# Mutating a minibinder against a putative Se/S carrier domain

Our target was a putative Se/S carrier protein-like domain-containing protein from Bacillota.

Target sequence: MIYIATFYSHFGAIRFKKKCIADGLSASVMPVPRSLSTSCGTCVTFTVSEEYCLDKNINEEIEQIVCVEENRYRQIYQASDS

Starting binder sequence: SNSGITEEQVEEIVQEIREKHRRMERIRKIMKANGEEVSDDEIYEVIYALMLQQLPKFPEERIERLTREIVNEQ

In silico complex, binder last:
């Protein structure tokens, strides 16, 4: 499954990408898709294996995480901050 | 050469991104002092993504050149 994580800051994106790479995941920084509303214009796209636990890897830098489907983004996490 | 954006608008976008890069470098120094390393390639990827987001109709080669000009300005 392919996911997109968005962040409150550019450094949050960098940290998350580094963690993904350290965990053996494929991850890249990219511009945020226009259909996603975000605090900063940078996101991380990453691929998750069945052993990757998303809820253990959520931190205060992450604004939202969506799953990329054929014709939509399905939100799987959204921070409660405004 | 004849997109919908003027050279003045391009220069304004590049300057805004240059200021963001400058702030990122100041924060990068603070992070390093606290034991957190951020590589030049990681900064490049972020600046490249910002440039492409603001100038989506530019060819990749032009985005790369503008990005290198910003990150190598130091």
């Amino acid at each position: 499954m392919i996911y997109i994580a968005t962040f409150y800051s550019h450094f949050g994106a960098i940290r998350f990408k580094k963690k993904c790479i350290a965990d053996g995941l494929s991850a890249s920084v990219m511009p945020v898709p226009r259909s996603l509303s975000t605090s900063c214009g940078t996101c991380v796209t990453f691929t998750v294996s069945e052993e990757y636990c998303l809820d253990k890897n959520i931190n205060e830098e992450i604004e939202q995480i969506v799953c990329v489907e054929e014709n939509r983004y399905r939100q799987i996490y959204q921070a409660s901050d405004s | 050469s004849n997109s919908g954006i003027t050279e003045e608008q391009v220069e304004e976008i590049v300057q805004e991104i240059r200021e963001k890069h400058r702030r990122m470098e100041r924060i990068r120094k603070i992070m390093k002092a606290n034991g957190e390393e951020v590589s030049d390639d990681e900064i490049y990827e972020v600046i490249y993504a910002l440039m492409l987001q603001q100038l989506p109709k530019f060819p990749e080669e032009r985005i790369e050149r503008l990005t290198r000009e910003i990150v190598n300005e130091q």

Every structure and binding effect that follows was predicted by computation, and none was measured at the bench.

## The binder's helices around target F11

The first variant carried M24I/E36Q, and the predicted result was a loss of binding. In the starting design, M24 on the binder's first helix lay against target F11, while E36, in the loop between the binder's helices, formed a salt bridge with target R15. The variant could not be placed on the target with confidence. A shorter, branched side chain may have fitted the ring less well, and glutamine gave up the charge behind the salt bridge, but the two effects could not be separated.

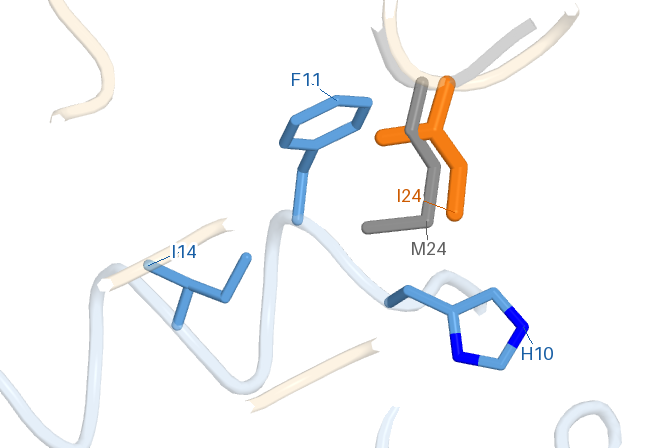
Binder mutation M24I beside target H10, F11 and I14, with the old side chain in gray, the new one in orange and the target's residues in blue. Dashes in these pictures mark polar contacts in a single prediction; only those that persist from model to model count as bonds in the text.

For M31R, the computed verdict on binding was favorable. Methionine at this first-helix position had rested on target F11. Arginine kept that contact and added a salt bridge to target E61, although it also came near the like charge of target R15. Elsewhere, binder E45 gained packing against target K17 and V29, binder L50 reached target T42, and binder E36 lost its packing against R15. Arginine plausibly suited the site because its long stem could cover a ring while its tip met an acid. This variant became the incumbent, the design on which further mutations were made.

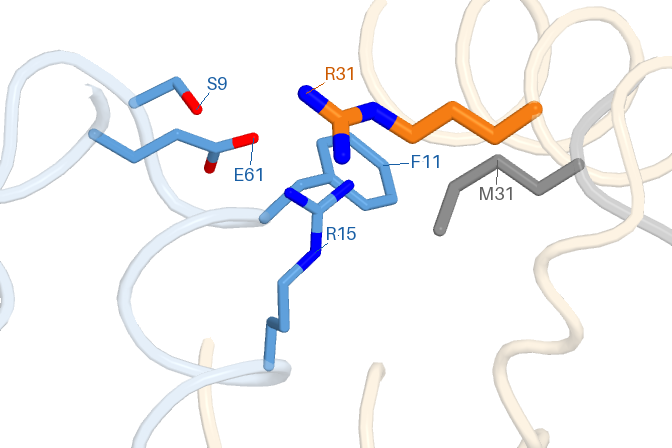
Binder mutation M31R with target S9, F11, R15 and E61.

I43L made the binder a poorer partner for the target in the prediction. From the binder's second helix, I43 had touched target F11, whereas leucine found no lasting contact. These two side chains have the same atoms and branch at different points, so shape apparently mattered here as well as hydrophobicity.

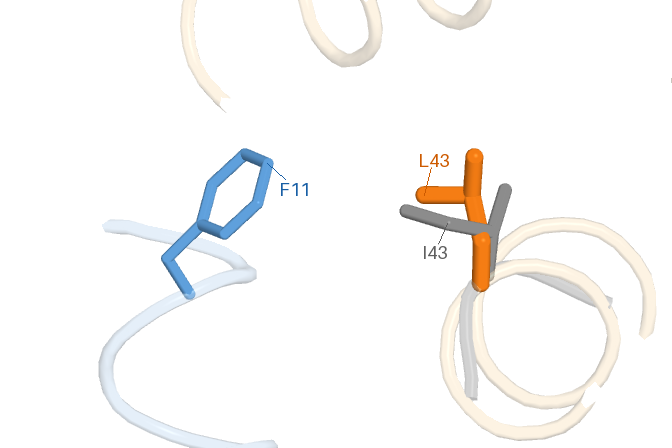
Binder mutation I43L next to target F11.

R28S was a loss for predicted binding. In the incumbent, R28 on the first helix also leaned on target F11, and with serine no reliable complex emerged. Serine was probably too short to replace the surface that arginine had offered the ring. The incumbent kept R28.

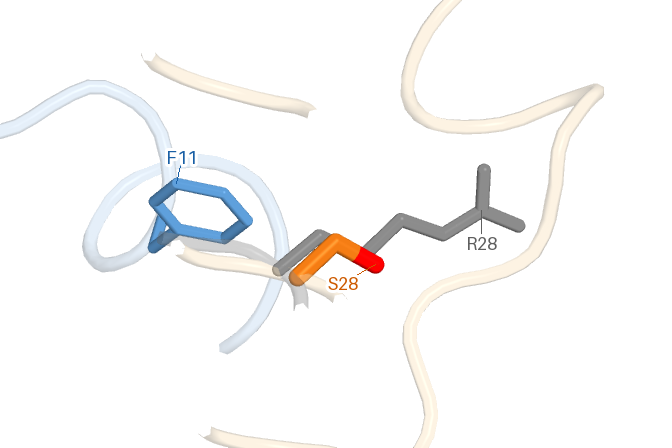
Binder mutation R28S alongside target F11.

## Along the binder's second helix

The E42A/A49R variant was predicted to lose a great deal of affinity. Binder E42 had lain against I14 and K18 on a target helix, forming a salt bridge with the lysine, and binder A49 had sat against M30 and P31 on a target strand. The variant's placement was uncertain. One mutation removed a charge pair and the other put a long, charged side chain where a methyl group had been, so either could have done the damage.

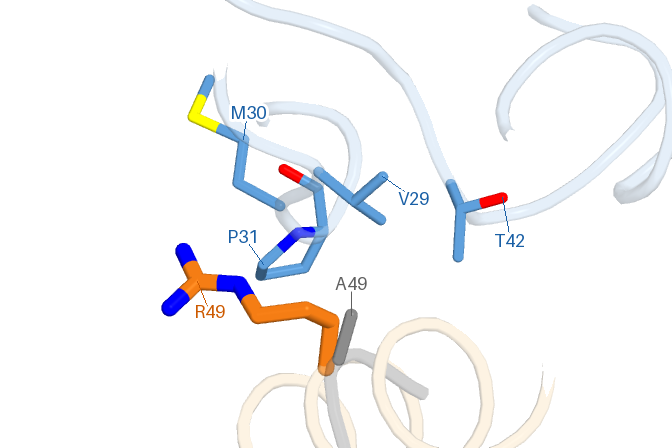
Binder mutation A49R, with the variant overlaid on the earlier design's pose, near target V29, M30, P31 and T42.

When the binder took on E45M, the result was weaker modelled binding. E45 had contacted target K17 and V29, making a salt bridge to the former and a hydrogen bond to the backbone of the latter. Methionine offered comparable reach, but no charge and little capacity for hydrogen bonding. The variant had no dependable bound arrangement, and the likely lesson was that this site needed the carboxylate.

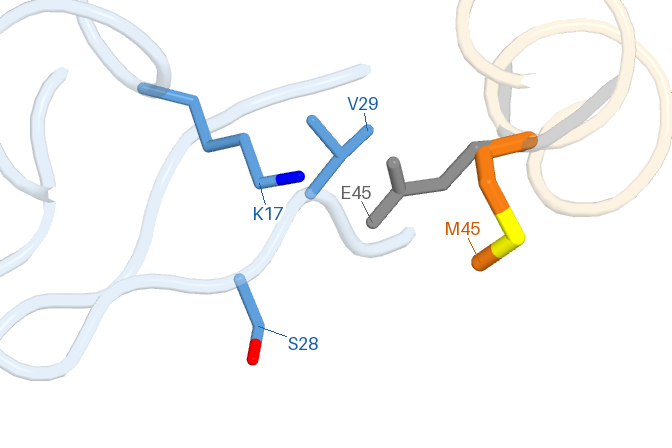
Binder mutation E45M with target K17, S28 and V29.

Looking at I43F, we found a strongly unfavorable binding prediction. Isoleucine had met target F11, and one might have imagined a second ring pairing with it, but the complex could no longer be modelled convincingly. Taken with I43L, this suggested a space that suited isoleucine's compact, beta-branched shape better than either a different branch point or more bulk.

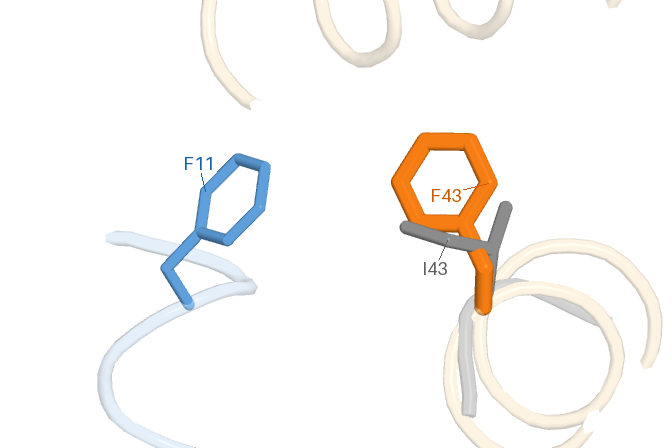
Binder mutation I43F beside target F11.

Q53G made the design bind far better, according to the calculation. Q53, farther along the second helix, had looked well connected in the incumbent. It touched target P31 and G41, hydrogen-bonded to the backbones of target V32 and G41, and used its own backbone to bond with target R34. Glycine merely grazed P31, so the contacts did not explain the gain. Perhaps removing the side chain relieved crowding or let the helix settle differently. The new incumbent carried M31R/Q53G.

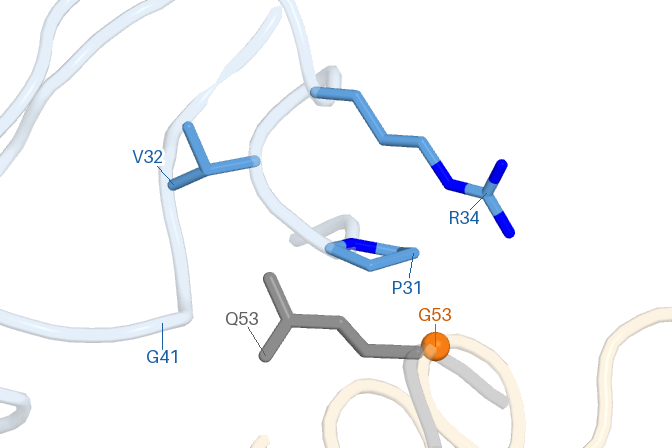
Binder mutation Q53G with target P31, V32, R34 and G41.

## Facing target H10, M30 and T42

A49I/L50K was a large loss for computed binding. Binder A49 had nestled against target M30, and its neighbor L50 had covered target H10, G41 and T42. No trustworthy position was found for the variant. Isoleucine may have crowded the target strand, or lysine may have brought a charge into a spot sheltered from water; this pair alone could not tell us which.

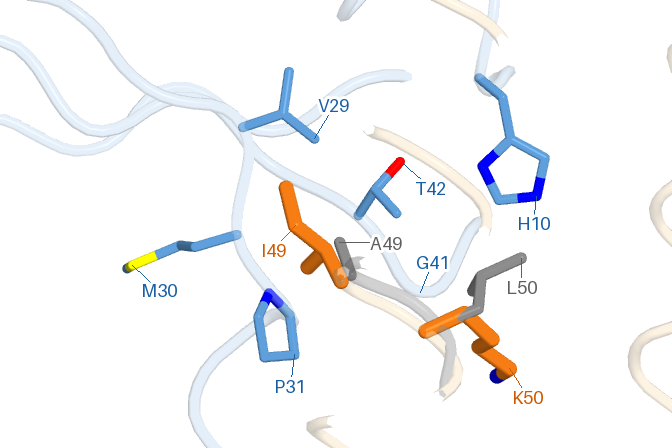
Binder mutations A49I/L50K, superimposed on the earlier design's pose, with target H10, V29, M30, P31, G41 and T42.

The M24H/A49L variant was expected to lose much of the incumbent's affinity. Binder M24 had spanned target H10 and F11, with A49 against target M30, and the new contacts were too uncertain to read. Histidine replaced a flexible, nonpolar chain with a rigid, more polar ring, while leucine enlarged position 49. Crowding there was again a reasonable suspicion, though again a second mutation clouded it.

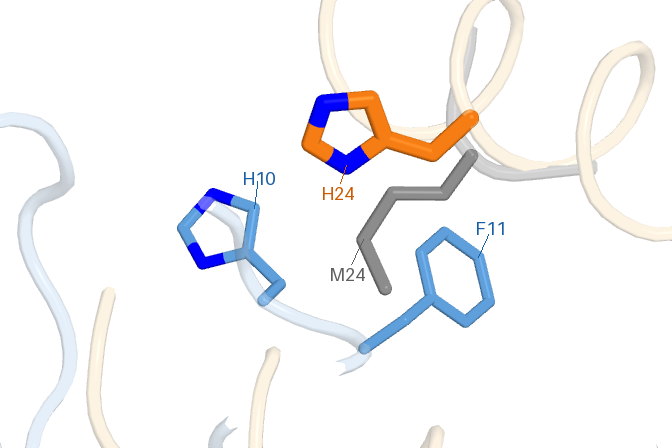
Binder mutation M24H, with the variant laid over the earlier design's pose, beside target H10 and F11.

Once the binder took on A49D alone, the predicted result was a steep drop in binding. Alanine's contact with target M30 gave way to a complex with no well-defined arrangement. Here position 49 was responsible by itself. Aspartate added both size and a charge that is costly to strip of water. Together with the variants containing arginine, isoleucine and leucine, it pointed to a close approach between helix and strand that preferred a small, uncharged residue.

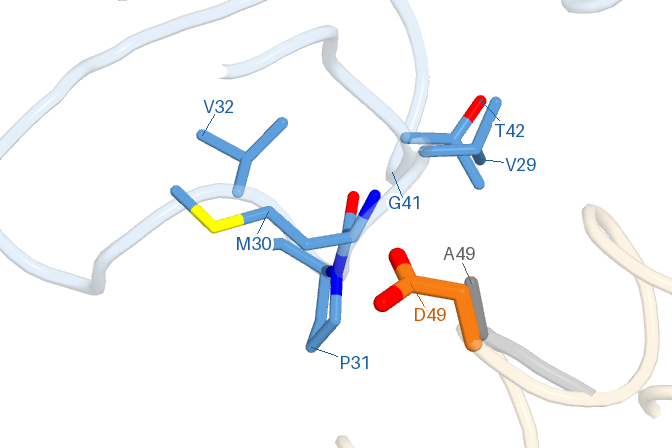
Binder mutation A49D, overlaid on the earlier design's pose, among target V29, M30, P31, V32, G41 and T42.

For L50I, the modelled verdict on binding was neutral. Leucine had touched target H10, G41 and T42, and isoleucine retained H10 and T42. Losing the G41 contact seemed to cost little. Unlike position 43, then, this site tolerated an exchange between the two isomers. With no clear improvement, the incumbent kept L50.

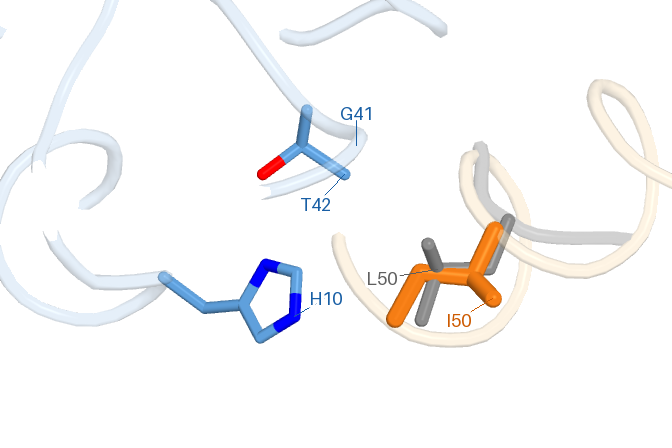
Binder mutation L50I with target H10, G41 and T42.

## Target K18 and P31

E42I made the design bind far worse in the prediction. Binder E42 had combined packing on target I14 and K18 with a salt bridge to K18, and the isoleucine variant could not be positioned reliably. A hydrophobic residue might have seemed a natural neighbor for I14, but it could not supply the charge pair. Both variants that removed this glutamate fared very badly, consistent with an important role for the acid.

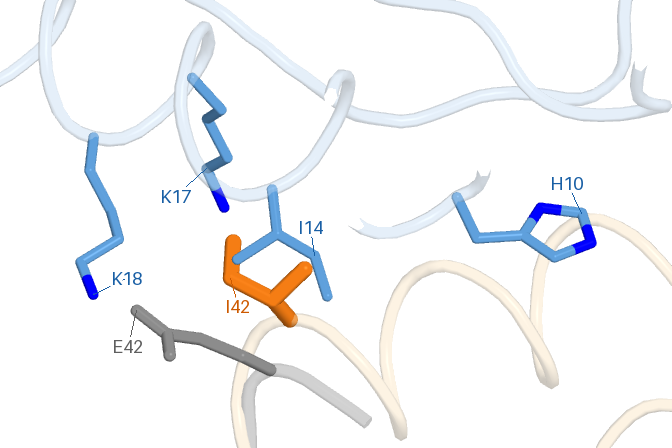
Binder mutation E42I, superimposed on the earlier design's pose, with target H10, I14, K17 and K18.

L52A was a loss for expected binding. L52, on the binder's second helix, had rested against target P31, while alanine made no consistent contact with the target. Presumably the methyl group fell short of the proline ring. The benefit of trimming position 53 thus did not extend to the residue next door, and L52 stayed.

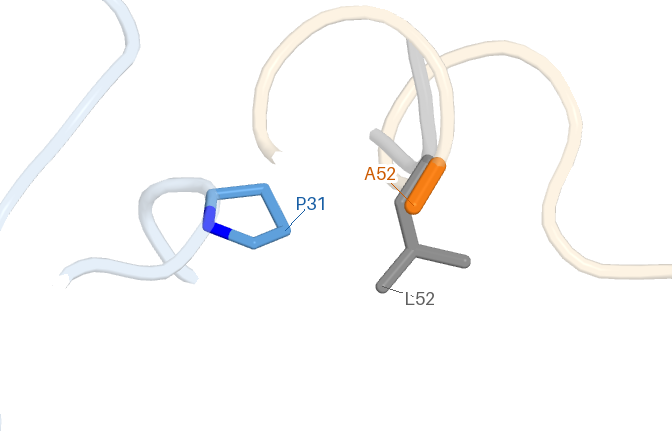
Binder mutation L52A next to target P31.

## Around the target helix and E61

The R31M variant was computed to lose affinity heavily. Binder R31 had lain on target F11 and paired with target E61, despite the nearby positive charge of target R15. Restoring the original methionine, now alongside G53, left the binding mode unresolved. The exchange had therefore favored arginine in both directions, suggesting that the E61 salt bridge outweighed any repulsion from R15.

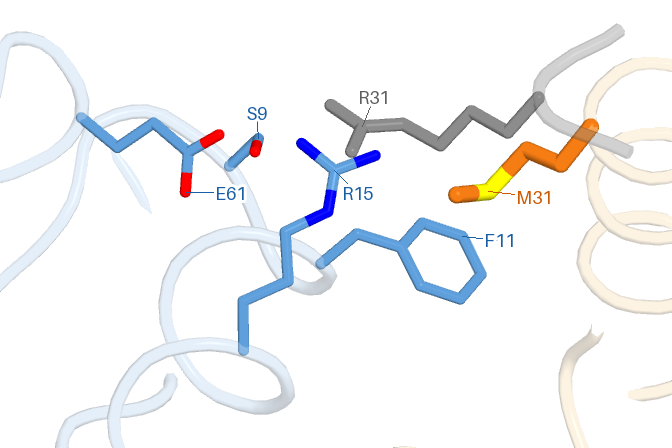
Binder mutation R31M with target S9, F11, R15 and E61.

When the binder took on K20E/V38T, the result was an improvement in predicted binding. K20 on the first helix had had no stable partner on the target, whereas glutamate lay against target H10 and formed a hydrogen bond with it. In the binder's loop, threonine preserved the contacts of the similarly shaped valine with target F11 and I14. Binder I43 also regained a contact with F11 that had lapsed in the incumbent. The bond to H10 was an attractive explanation, but neither mutation was tested alone. Both were carried into the new incumbent.

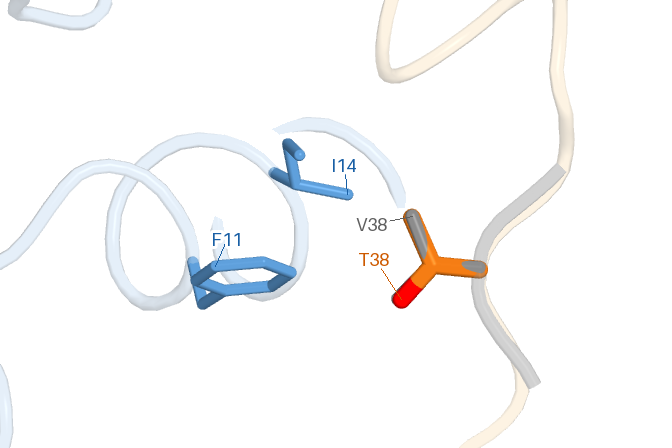
Binder mutation V38T beside target F11 and I14.

Turning to E45K, we got an unfavorable prediction for binding. Binder E45 had touched target K17 and V29 and formed a salt bridge with K17. Lysine held no persistent contact, and the binder shifted on the target. Reversing the charge probably turned attraction to K17 into repulsion. As with E45M, the outcome argued for an acid here, and the incumbent stood.

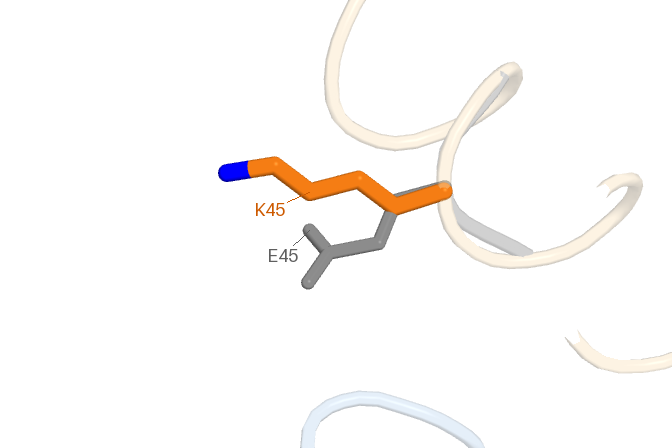
Binder mutation E45K, with the old binder overlaid on the new pose and no target residue near enough to be drawn.

## What the target asked of a binder

The best design overall carried K20E/M31R/V38T/Q53G. It was predicted to bind far better than the starting design, and its interface was modelled with confidence.

Final binder sequence: SNSGITEEQVEEIVQEIREEHRRMERIRKIRKANGEETSDDEIYEVIYALMLGQLPKFPEERIERLTREIVNEQ

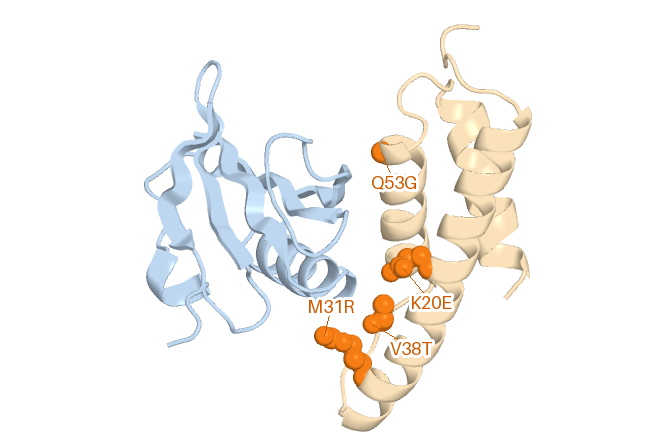
The whole final complex, with the target in pale blue, the binder in pale orange and the side chains that differ from the start as orange spheres.

So what did the predictions favor? First, they favored a close-fitting surround for target H10, F11 and I14. Binder M24, I27, R28, R31, T38 and I43 gathered around F11, while V46 lay against H10 and I14. Position 43 preferred isoleucine to leucine or phenylalanine, and position 28 preferred long arginine to short serine.

Second, they favored complementary charges: binder R31 with target E61, binder E42 with target K18, and binder E45 with target K17. Every variant that removed or reversed one of those charges lost predicted binding. Binder E20 added a hydrogen bond to target H10, although its benefit was seen only together with T38.

Third, near the target's strands, they favored careful sizing. That meant alanine at binder position 49, leucine or isoleucine at 50, and glycine over glutamine at 53. Leucine was preferred to alanine at 52, even though its contact with target P31 did not persist in the final model. The things to avoid, on these predictions, were charge and probably bulk at position 49, nonpolar replacements for the salt-bridging residues, and a shortened R28 or reshaped I43 against target F11.